Researcher: The target is small ribosomal subunit protein bS6 from the Patescibacteria group: MAKHGFYAKIKVTFMQYELVLVVKVGSDIAKASEAVKDLLEKTGYSIAVNEDWGKKKLAYPLKKQTEGHYLYFTIAGTVNPNLLHTKFKQDESILRMLVVRKEEEQNNNQIVK

The starting antibody Fv is: VH: EVKLLESGPGLVQPSQTLSLTCTVSGFSLKNSPASWVRQPPGKGLEWIAAIYLLGFTLYNSALKSRLSINRDTSKSQVFLKMNSLQTEDTAIYFCTRRYDLSNTFYWGPGTMVTVSS VL: DIQMTQSPPSLSASLGDKVTITCQASQDVSKYVAWYQQKPGKAPRQLIRYASELELGTPSRFSGSGSGRDFSFSISNVASEDIASYYCLQHGSGKTFGAGTKLEIK

Folding the sequences together gives this model.
């Protein structure tokens, strides 16, 4: 979490996050990626980076899958990412969501669940 | 001020293992992905590997079997290992940091690695 | 893997010319293409993100366009400081640079 020192003025502060979504293999990945981008934007995030990491083996099975298709995003916004967990639970093609908050020039490694 | 500085052995022989270190300052490796890119003399840029905040790694598929990227966030260091060196691995190796808001990379000055018997 | 076929490999221009460099991806990469400038003896500098968005500090005479598989990068009103090699980078699936284009001034 970034600290702004001692000034007393009101600021709009954007928080940055790395987001990894694990999608069910066999899904239409392009469609899934666009749906995720749409949801992020509607939730109030801007997307700075989007990468397709392809298939990777899972450390343990999720929803009977042993592999997943990994999509990576860097996002920024003022919204609490806990809202993302709720929205993604409704999509059977999403096996897992991982998110970590980025700190401005600080040595923090926080995982937001 | 963001700084990245690569260090390596300079000259190595074919079949040996390359070990490179990138020392960073002005940002935390826990908050910013880091990457390696190389450039053979007189030739183009080749992306090699990246390591992300959660520890995920991504490799150039043509090189993946010979590569390992790691980091020590407490020492502000990123490491690259490349096995089974060949003369075509001769290149300047750059360490980079991504600035996520713009997807802009900050680059070190690079370190020359020559693979020759 | 996605390959980026960049052309031309070199070009020579007069001051004030408009030049265009192209990259073709082997697969659809949406708009996830960046353009880099590398002056001799220096580390590369990113000029354009997401095919067409200029990075902060990039002069407006630089431009980019494209989506999917076909991408263009142009310099209008070429100046002597534009002597450099230029590279496209796709970052839609993995990361792949084009082979580069060396720009020289006549």
């Amino acid at each position: 979490m970034a600290k702004h020192g001692f000034y007393a003025k009101i600021k709009v502060t954007f928080m940055q996050y790395e987001l990894v979504l694990v999608v069910k293999v066999g899904s239409d990945i392009a469609k899934a990626s666009e749906a995720v981008k749409d949801l992020l934007e509607k939730t109030g995030y801007s997307i700075a980076v989007n990468e397709d990491w392809g298939k990777k083996k899972l450390a343990y099975p999720l929803k009977k899958q042993t592999e997943g298709h990994y999509l990576y995003f860097t996002i920024a916004g003022t919204v609490n990412p806990n809202l993302l967990h709720t929205k993604f639970k409704q999509d059977e093609s999403i096996l897992r969501m991982l998110v970590v908050r980025k700190e401005e020039e600080q040595n923090n490694n926080q995982i937001v669940k | 001020e963001v700084k990245l500085l690569e260090s390596g052995p300079g000259l190595v022989q074919p079949s040996q293992t390359l070990s490179l270190t990138c020392t960073v300052s002005g940002f935390s490796l826990k908050n910013s992905p880091a990457s390696w890119v190389r450039q053979p003399p007189g030739k183009g840029l080749e992306w090699i590997a990246a390591i992300y905040l959660l520890g995920f790694t991504l490799y150039n598929s043509a090189l993946k079997s010979r590569l390992s990227i790691n980091r020590d966030t407490s020492k502000s260091q990123v490491f690259l290992k490349m096995n089974s060196l060949q003369t075509e691995d001769t290149a300047i190796y750059f360490c980079t940091r991504r600035y996520d808001l713009s997807n802009t990379f900050y680059w070190g000055p690079g370190t020359m690695v020559t693979v020759s018997s | 893997d996605i390959q980026m076929t960049q052309s031309p490999p070199s070009l020579s221009a007069s001051l004030g010319d408009k030049v265009t460099i192209t990259c073709q991806a082997s697969q659809d990469v949406s708009k996830y293409v960046a353009w880099y400038q590398q002056k001799p003896g220096k580390a590369p500098r990113q000029l354009i993100r997401y095919a067409s968005e200029l990075e902060l500090g990039t002069p407006s005479r630089f431009s980019g366009s494209g989506s999917g598989r076909d991408f263009s990068f142009s310099i209008s009103n070429v100046a002597s400081e534009d002597i450099a090699s230029y590279y496209c980078l796709q970052h839609g699936s993995g990361k792949t640079f084009g082979a580069g284009t060396k720009l020289e001034i006549k």

Modeller: All structures and binding effects discussed here are computed predictions, and none is a measurement.

Researcher: Numbering each chain sequentially, with H: for heavy, L: for light and no prefix for the target, what does H:F56W+H:L58Q do?

Modeller: In CDR-H2, H:F56 rests against V20, W53, Y70 and L98, and H:L58 leans on W53. Predicted affinity falls sharply. The variant has no reliable placement on the target, so its contacts cannot be read. Either a bulkier ring or a polar amide might disturb this hydrophobic patch.

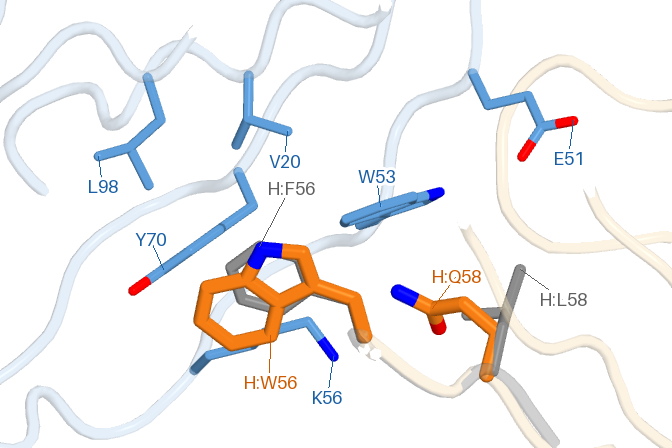
H:F56W+H:L58Q near V20, W53, Y70 and L98, with old side chains gray, new ones orange and target residues blue. Throughout, dashed lines are the polar contacts of just the one model drawn; the discussion ignores those that don't recur across predictions.

Researcher: What about H:N31D+H:P33T in CDR-H1?

Modeller: H:N31 hydrogen-bonds to K102 through its backbone and also bonds to the backbone of E103, while H:P33 only grazes E18, Y72 and K102. The result is a large predicted loss, again with an uncertain binding position. Aspartate might repel E103, or removing proline might loosen the loop. The template remains the starting design.

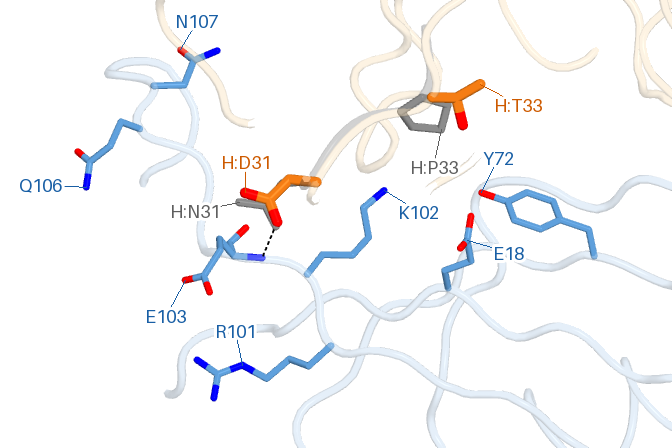
H:N31D+H:P33T with E18, Y72, K102 and E103.

Researcher: And H:Y99H in CDR-H3?

Modeller: H:Y99 has no consistent contact with the target. Predicted binding is improved, and this variant becomes the template. The histidine makes no lasting contact here either, so the interface offers no direct explanation. An effect on the shape of the loop is possible.

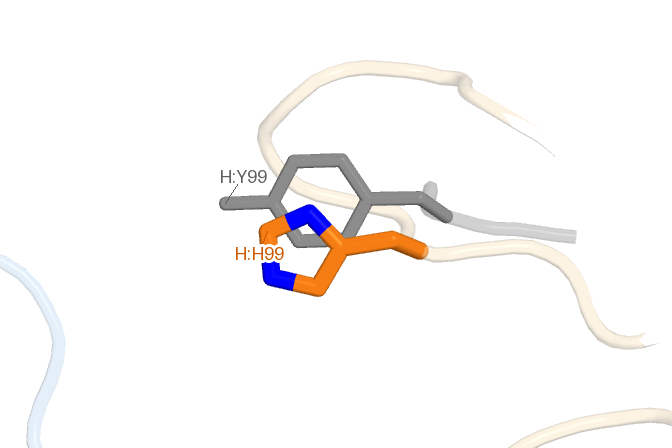
H:Y99H, with no target residue near enough to be drawn.

Researcher: In the same loop, how does H:R98K+H:L101T fare?

Modeller: H:R98 lies against V49 and forms a salt bridge with E51, and H:L101 just brushes Q16. Predicted affinity is much lower. The lysine has no salt bridge and hardly reaches V49, though the threonine gains a hydrogen bond to Q16 and H:H99 gains one to E105. Arginine's longer reach and broad charged tip may suit E51 better, but the threonine could share the blame.

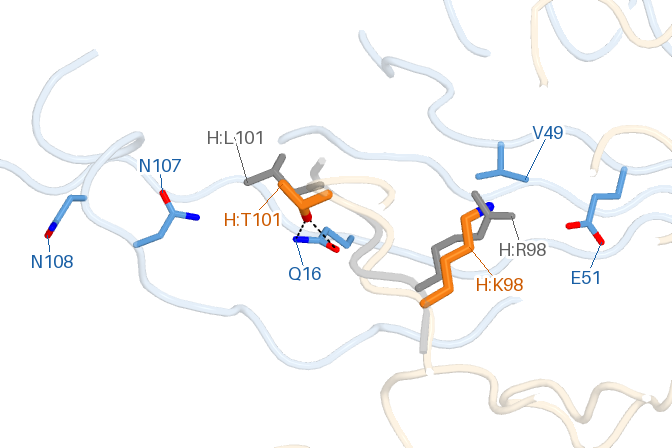
H:R98K+H:L101T beside Q16, V49 and E51.

Researcher: What happens with H:F56M?

Modeller: The phenylalanine sits among V20, W53, Y70 and L98. Predicted binding is greatly reduced. Methionine touches all four of them, so the list of neighbours does not account for the difference. A flat, rigid ring probably fits this partly aromatic surface more closely than a flexible chain does.

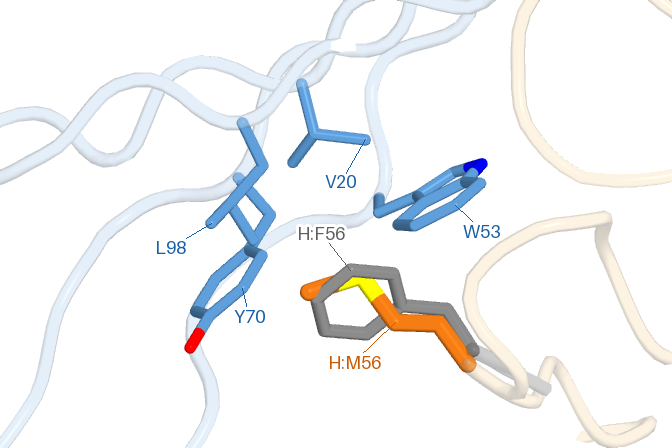
H:F56M among V20, W53, Y70 and L98.

Researcher: What of H:L101F+L:K95R?

Modeller: H:L101 makes only a glancing contact with Q16, and L:K95 in CDR-L3 pairs with the charge of E51. Predicted affinity rises, and both mutations join H:Y99H in the template. The phenylalanine spreads over Q16, A48, T74, I75 and A76, while the arginine keeps the salt bridge. Covering more of this strand surface is a plausible source of the gain, although the two mutations are not separated.

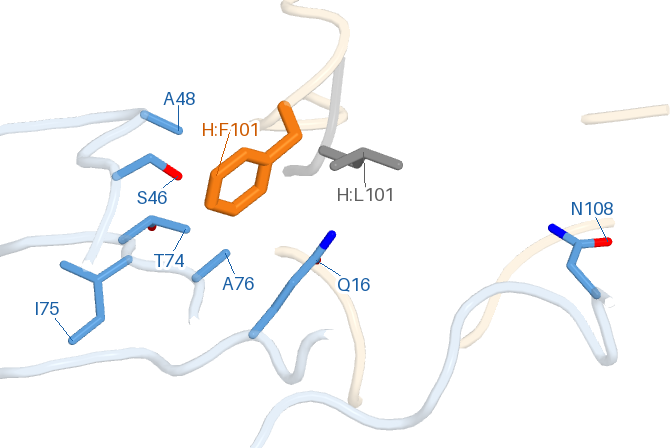
H:L101F with Q16, A48, T74, I75 and A76.

Researcher: How about H:F101A+L:S93Y?

Modeller: H:F101 covers that patch from Q16 to A76, and L:S93 in CDR-L3 scarcely meets D52. The pair brings a large predicted loss. Alanine retains only a faint contact with Q16, and the tyrosine settles against D52. H:R98 gains a hydrogen bond to Y72, but H:S28 and H:K30 lose theirs to E103. Uncovering the patch is a likely cost, though the tyrosine may also contribute.

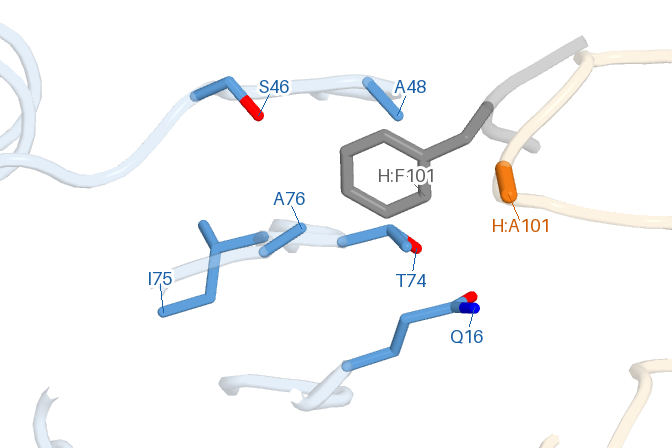
H:F101A near Q16, A48, T74, I75 and A76.

Researcher: Back in CDR-H2, what does H:L53S+H:L54V do?

Modeller: Both leucines hydrogen-bond to E18 through their backbones. H:L53 also contacts E18, V100 and K102, and H:L54 contacts V20, L98 and V100. Predicted binding is essentially unchanged, and the template stays as it is. The serine bonds to E18 and the valine touches E18 and V100. Several contacts disappear, including the bonds from H:S28 and H:K30 to E103, so these appear dispensable or are offset by the new ones.

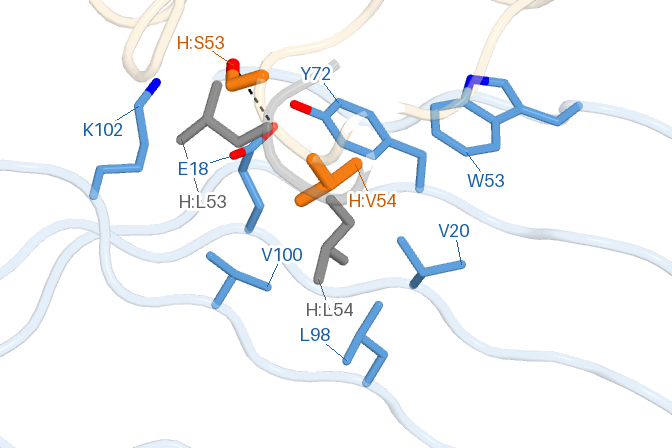
H:L53S+H:L54V with E18, V20, L98, V100 and K102.

Researcher: And H:H99Y+H:F101L, which restores the starting CDR-H3?

Modeller: In the current template H:H99 touches E105 and hydrogen-bonds to it, and H:F101 covers Q16, A48, T74, I75 and A76. Predicted affinity drops steeply. Tyrosine touches E105 without the bond, leucine reaches only Q16, and H:R98 comes away from V49. Since L:R95 is still present, this supports the value of the histidine and phenylalanine together, without dividing it between them.

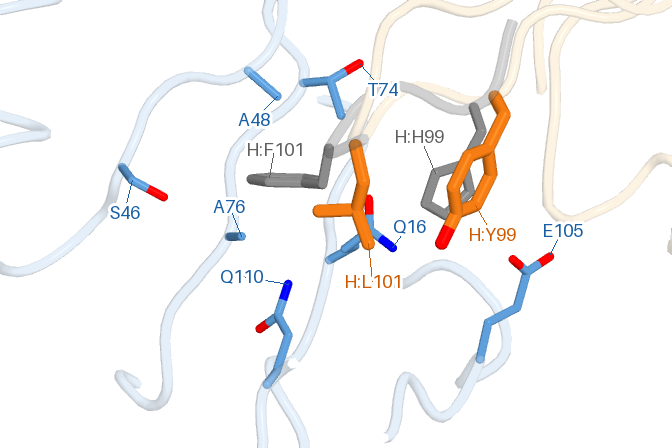
H:H99Y+H:F101L with Q16, A48, T74, A76 and E105.

Researcher: What comes of H:L54M+H:L58R?

Modeller: H:L54 lies on V20, L98 and V100 with a backbone bond to E18, and H:L58 rests on W53. Predicted binding is strongly reduced. Methionine keeps the hydrophobic neighbours but lacks the bond. Arginine stays on W53 and bonds to its backbone, yet brings a positive charge close to K56. H:L53 also leaves V100, H:F56 leaves V20, and H:K30 loses its bond to E103. Repulsion and disturbed loop packing could both be involved.

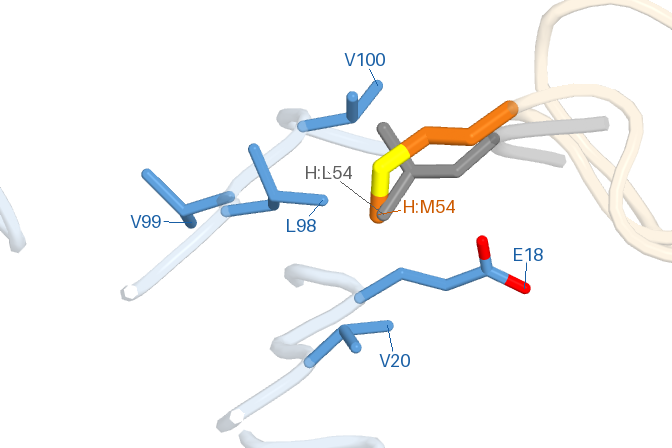
H:L54M beside E18, V20, L98 and V100.

Researcher: How does H:Y52N compare?

Modeller: H:Y52 in CDR-H2 nestles against E18, E51, W53 and Y72 and hydrogen-bonds to E51. Predicted affinity is far lower. Asparagine still touches the other three but loses E51, while H:F56 parts from W53 and two CDR-H1 bonds to E103 vanish. Tyrosine seems to do two jobs, with a ring that supports the aromatic cluster and a hydroxyl that reaches the glutamate.

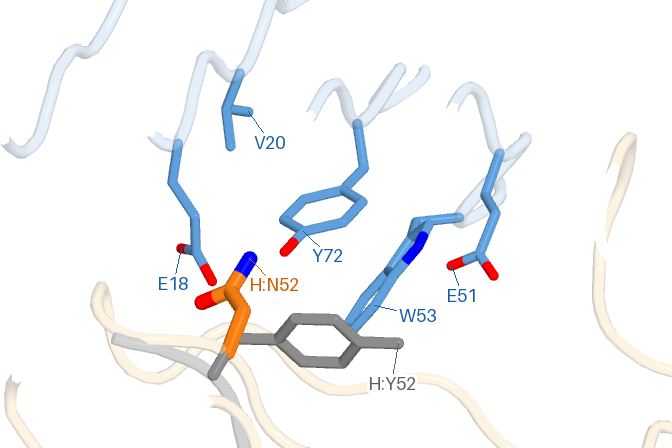
H:Y52N with E18, E51, W53 and Y72.

Researcher: What about H:T57I?

Modeller: H:T57 meets the target through a hydrogen bond from its backbone to K56. Predicted binding stays about the same, and the template keeps threonine. Isoleucine makes the same bond, which probably explains the tolerance, since a backbone contact can survive a change of side chain.

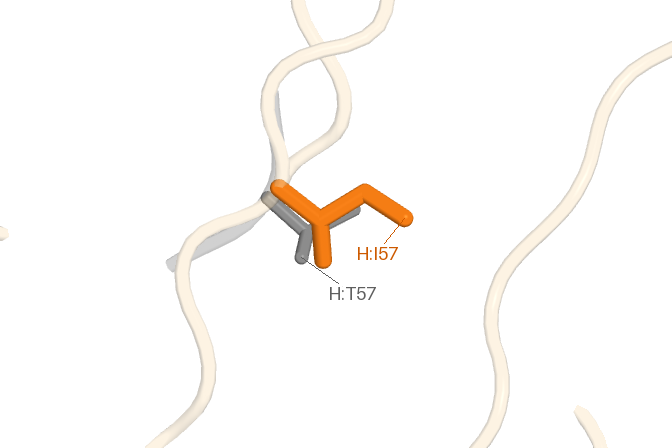
H:T57I, with no target residue within drawing range.

Researcher: And H:S32Q+H:F56M?

Modeller: H:S32 in CDR-H1 lightly touches K102, and H:F56 occupies its site on V20, W53, Y70 and L98. There is a large predicted loss. Glutamine gets no better hold on K102, and methionine now misses L98. The H:K30 bond to E103 and the salt bridge between H:R97 and E105 also go. H:F56M was costly by itself on an earlier template, so it may suffice to explain this.

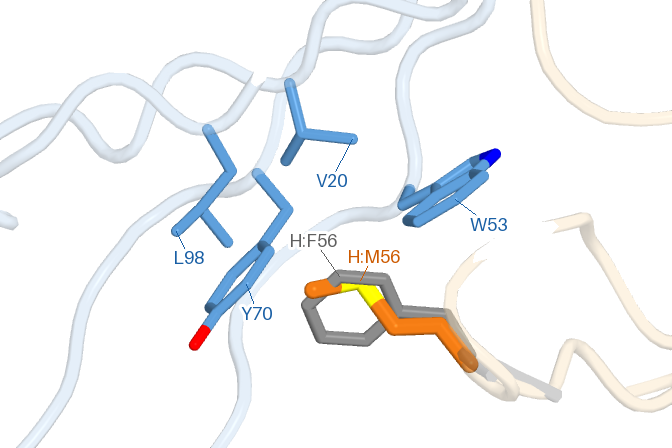
H:F56M with V20, W53, Y70 and L98.

Researcher: What is the effect of H:F56V+L:Y50S?

Modeller: H:F56 has the same four neighbours, and L:Y50 in CDR-L2 hydrogen-bonds to the target backbone at A48 and N50. Predicted affinity falls. Valine reaches only W53, and serine has no stable contact, so both side chains look too short for their sites. The contacts do not explain why this loss is smaller than those with methionine at H:56.

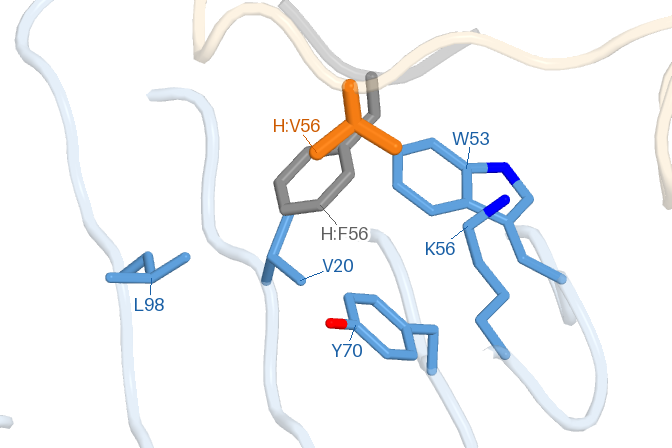
H:F56V near V20, W53, Y70 and L98.

Researcher: What does H:L58E do?

Modeller: The leucine's one contact is with W53. Predicted binding is reduced by a wide margin. Glutamate still touches W53 and forms a salt bridge with K56, but the antibody shifts on the target. An exposed salt bridge often gains little over contact with water, and here it may not repay the shift or the loss of a nonpolar cover for the tryptophan.

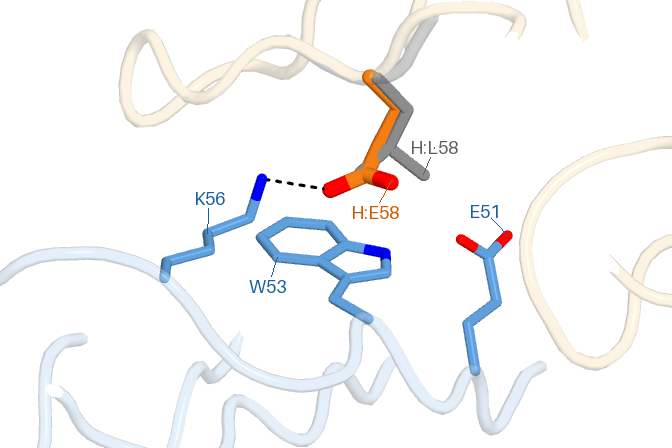
H:L58E with E51, W53 and K56.

Researcher: And H:L53E?

Modeller: H:L53 touches E18, V100 and K102 and has a backbone bond to E18. Predicted affinity is lower. Glutamate gains a salt bridge with K102 and a hydrogen bond to Y72, but places its charge beside E18. The bonds from H:S28 and H:K30 to E103 are lost, as they were without penalty in the variant with serine here. That makes repulsion from E18 the likelier cause.

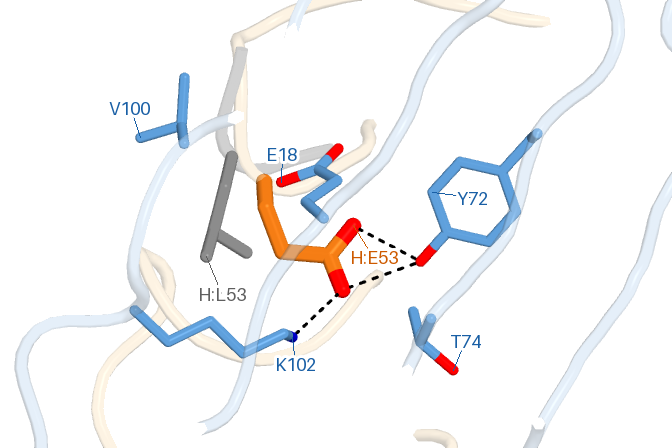
H:L53E among E18, Y72, V100 and K102.

Researcher: How does H:L58R do on its own?

Modeller: It replaces the leucine lying against W53, and predicted binding is reduced. Arginine touches W53 and bonds to its backbone, but sits near the positive K56, and H:T57 loses its bond to that lysine. The larger loss with H:L54M+H:L58R suggests that the methionine adds its own cost. Since both charges fare worse at H:58, the site probably prefers a nonpolar side chain.

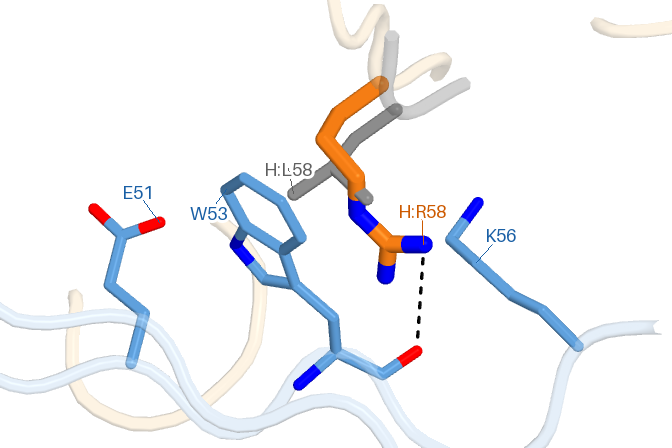
H:L58R with E51, W53 and K56.

Researcher: What about H:N31S+L:G92Y?

Modeller: H:N31 hydrogen-bonds to K102 and to the backbone of E103. L:G92 in CDR-L3 has only a backbone-to-backbone bond with D52. This variant gives a predicted gain and becomes the template. Serine keeps the K102 bond and rests against E103 without bonding to it, while H:Y52 loses contact with E18. The tyrosine preserves the D52 bond and lays its side chain along N50, E51 and D52. That added surface may be the benefit, but neither mutation appears alone.

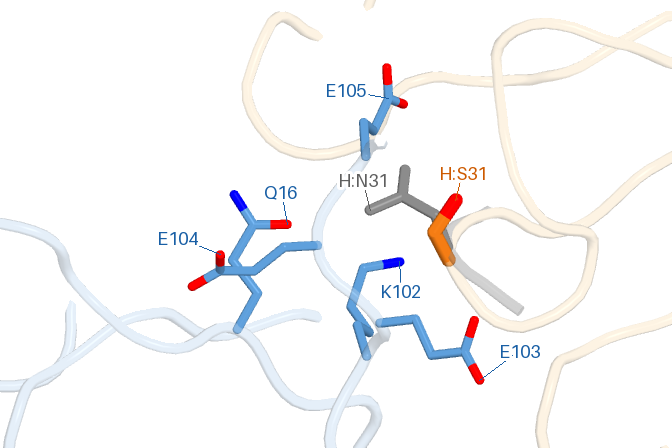
H:N31S beside K102, E103 and E104.

Researcher: Which design is best overall?

Modeller: That latest template, which carries H:N31S+H:Y99H+H:L101F+L:G92Y+L:K95R. Its predicted affinity is much higher than that of the starting design, and its interface is modelled with confidence.

Its sequence is: VH: EVKLLESGPGLVQPSQTLSLTCTVSGFSLKSSPASWVRQPPGKGLEWIAAIYLLGFTLYNSALKSRLSINRDTSKSQVFLKMNSLQTEDTAIYFCTRRHDFSNTFYWGPGTMVTVSS VL: DIQMTQSPPSLSASLGDKVTITCQASQDVSKYVAWYQQKPGKAPRQLIRYASELELGTPSRFSGSGSGRDFSFSISNVASEDIASYYCLQHYSGRTFGAGTKLEIK

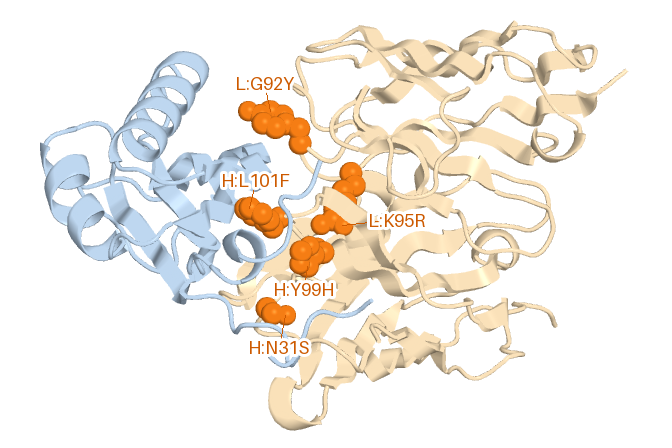
The whole final complex, with the target pale blue, the binder pale orange and side chains that differ from the start as orange spheres.

Researcher: What does this target want from a binder?

Modeller: The predictions favor a closely fitted aromatic core in CDR-H2. That means phenylalanine at H:56 against V20, W53, Y70 and L98, tyrosine at H:52 reaching E51, and nonpolar leucine at H:58 on W53. They favor histidine at H:99 as well, although its contact with E105 is inconsistent.

With less certainty, because the mutations come in pairs, they favor arginine at H:98 for E51, phenylalanine at H:101 over A48 and A76, and tyrosine at L:92 along N50 to D52. The same caution applies to keeping L:Y50 and to the accompanying H:S31 and L:R95. In the final model, H:D100 and H:R97 also form salt bridges with K102 and E105, but no variant tests them.

There is room for change at H:57, which binds through its backbone, and for smaller neutral residues at H:53 and H:54. The predictions argue against shrinking the core aromatics or making them flexible, against either charge at H:58, and against a negative charge beside E18, even when such a change creates a new salt bridge.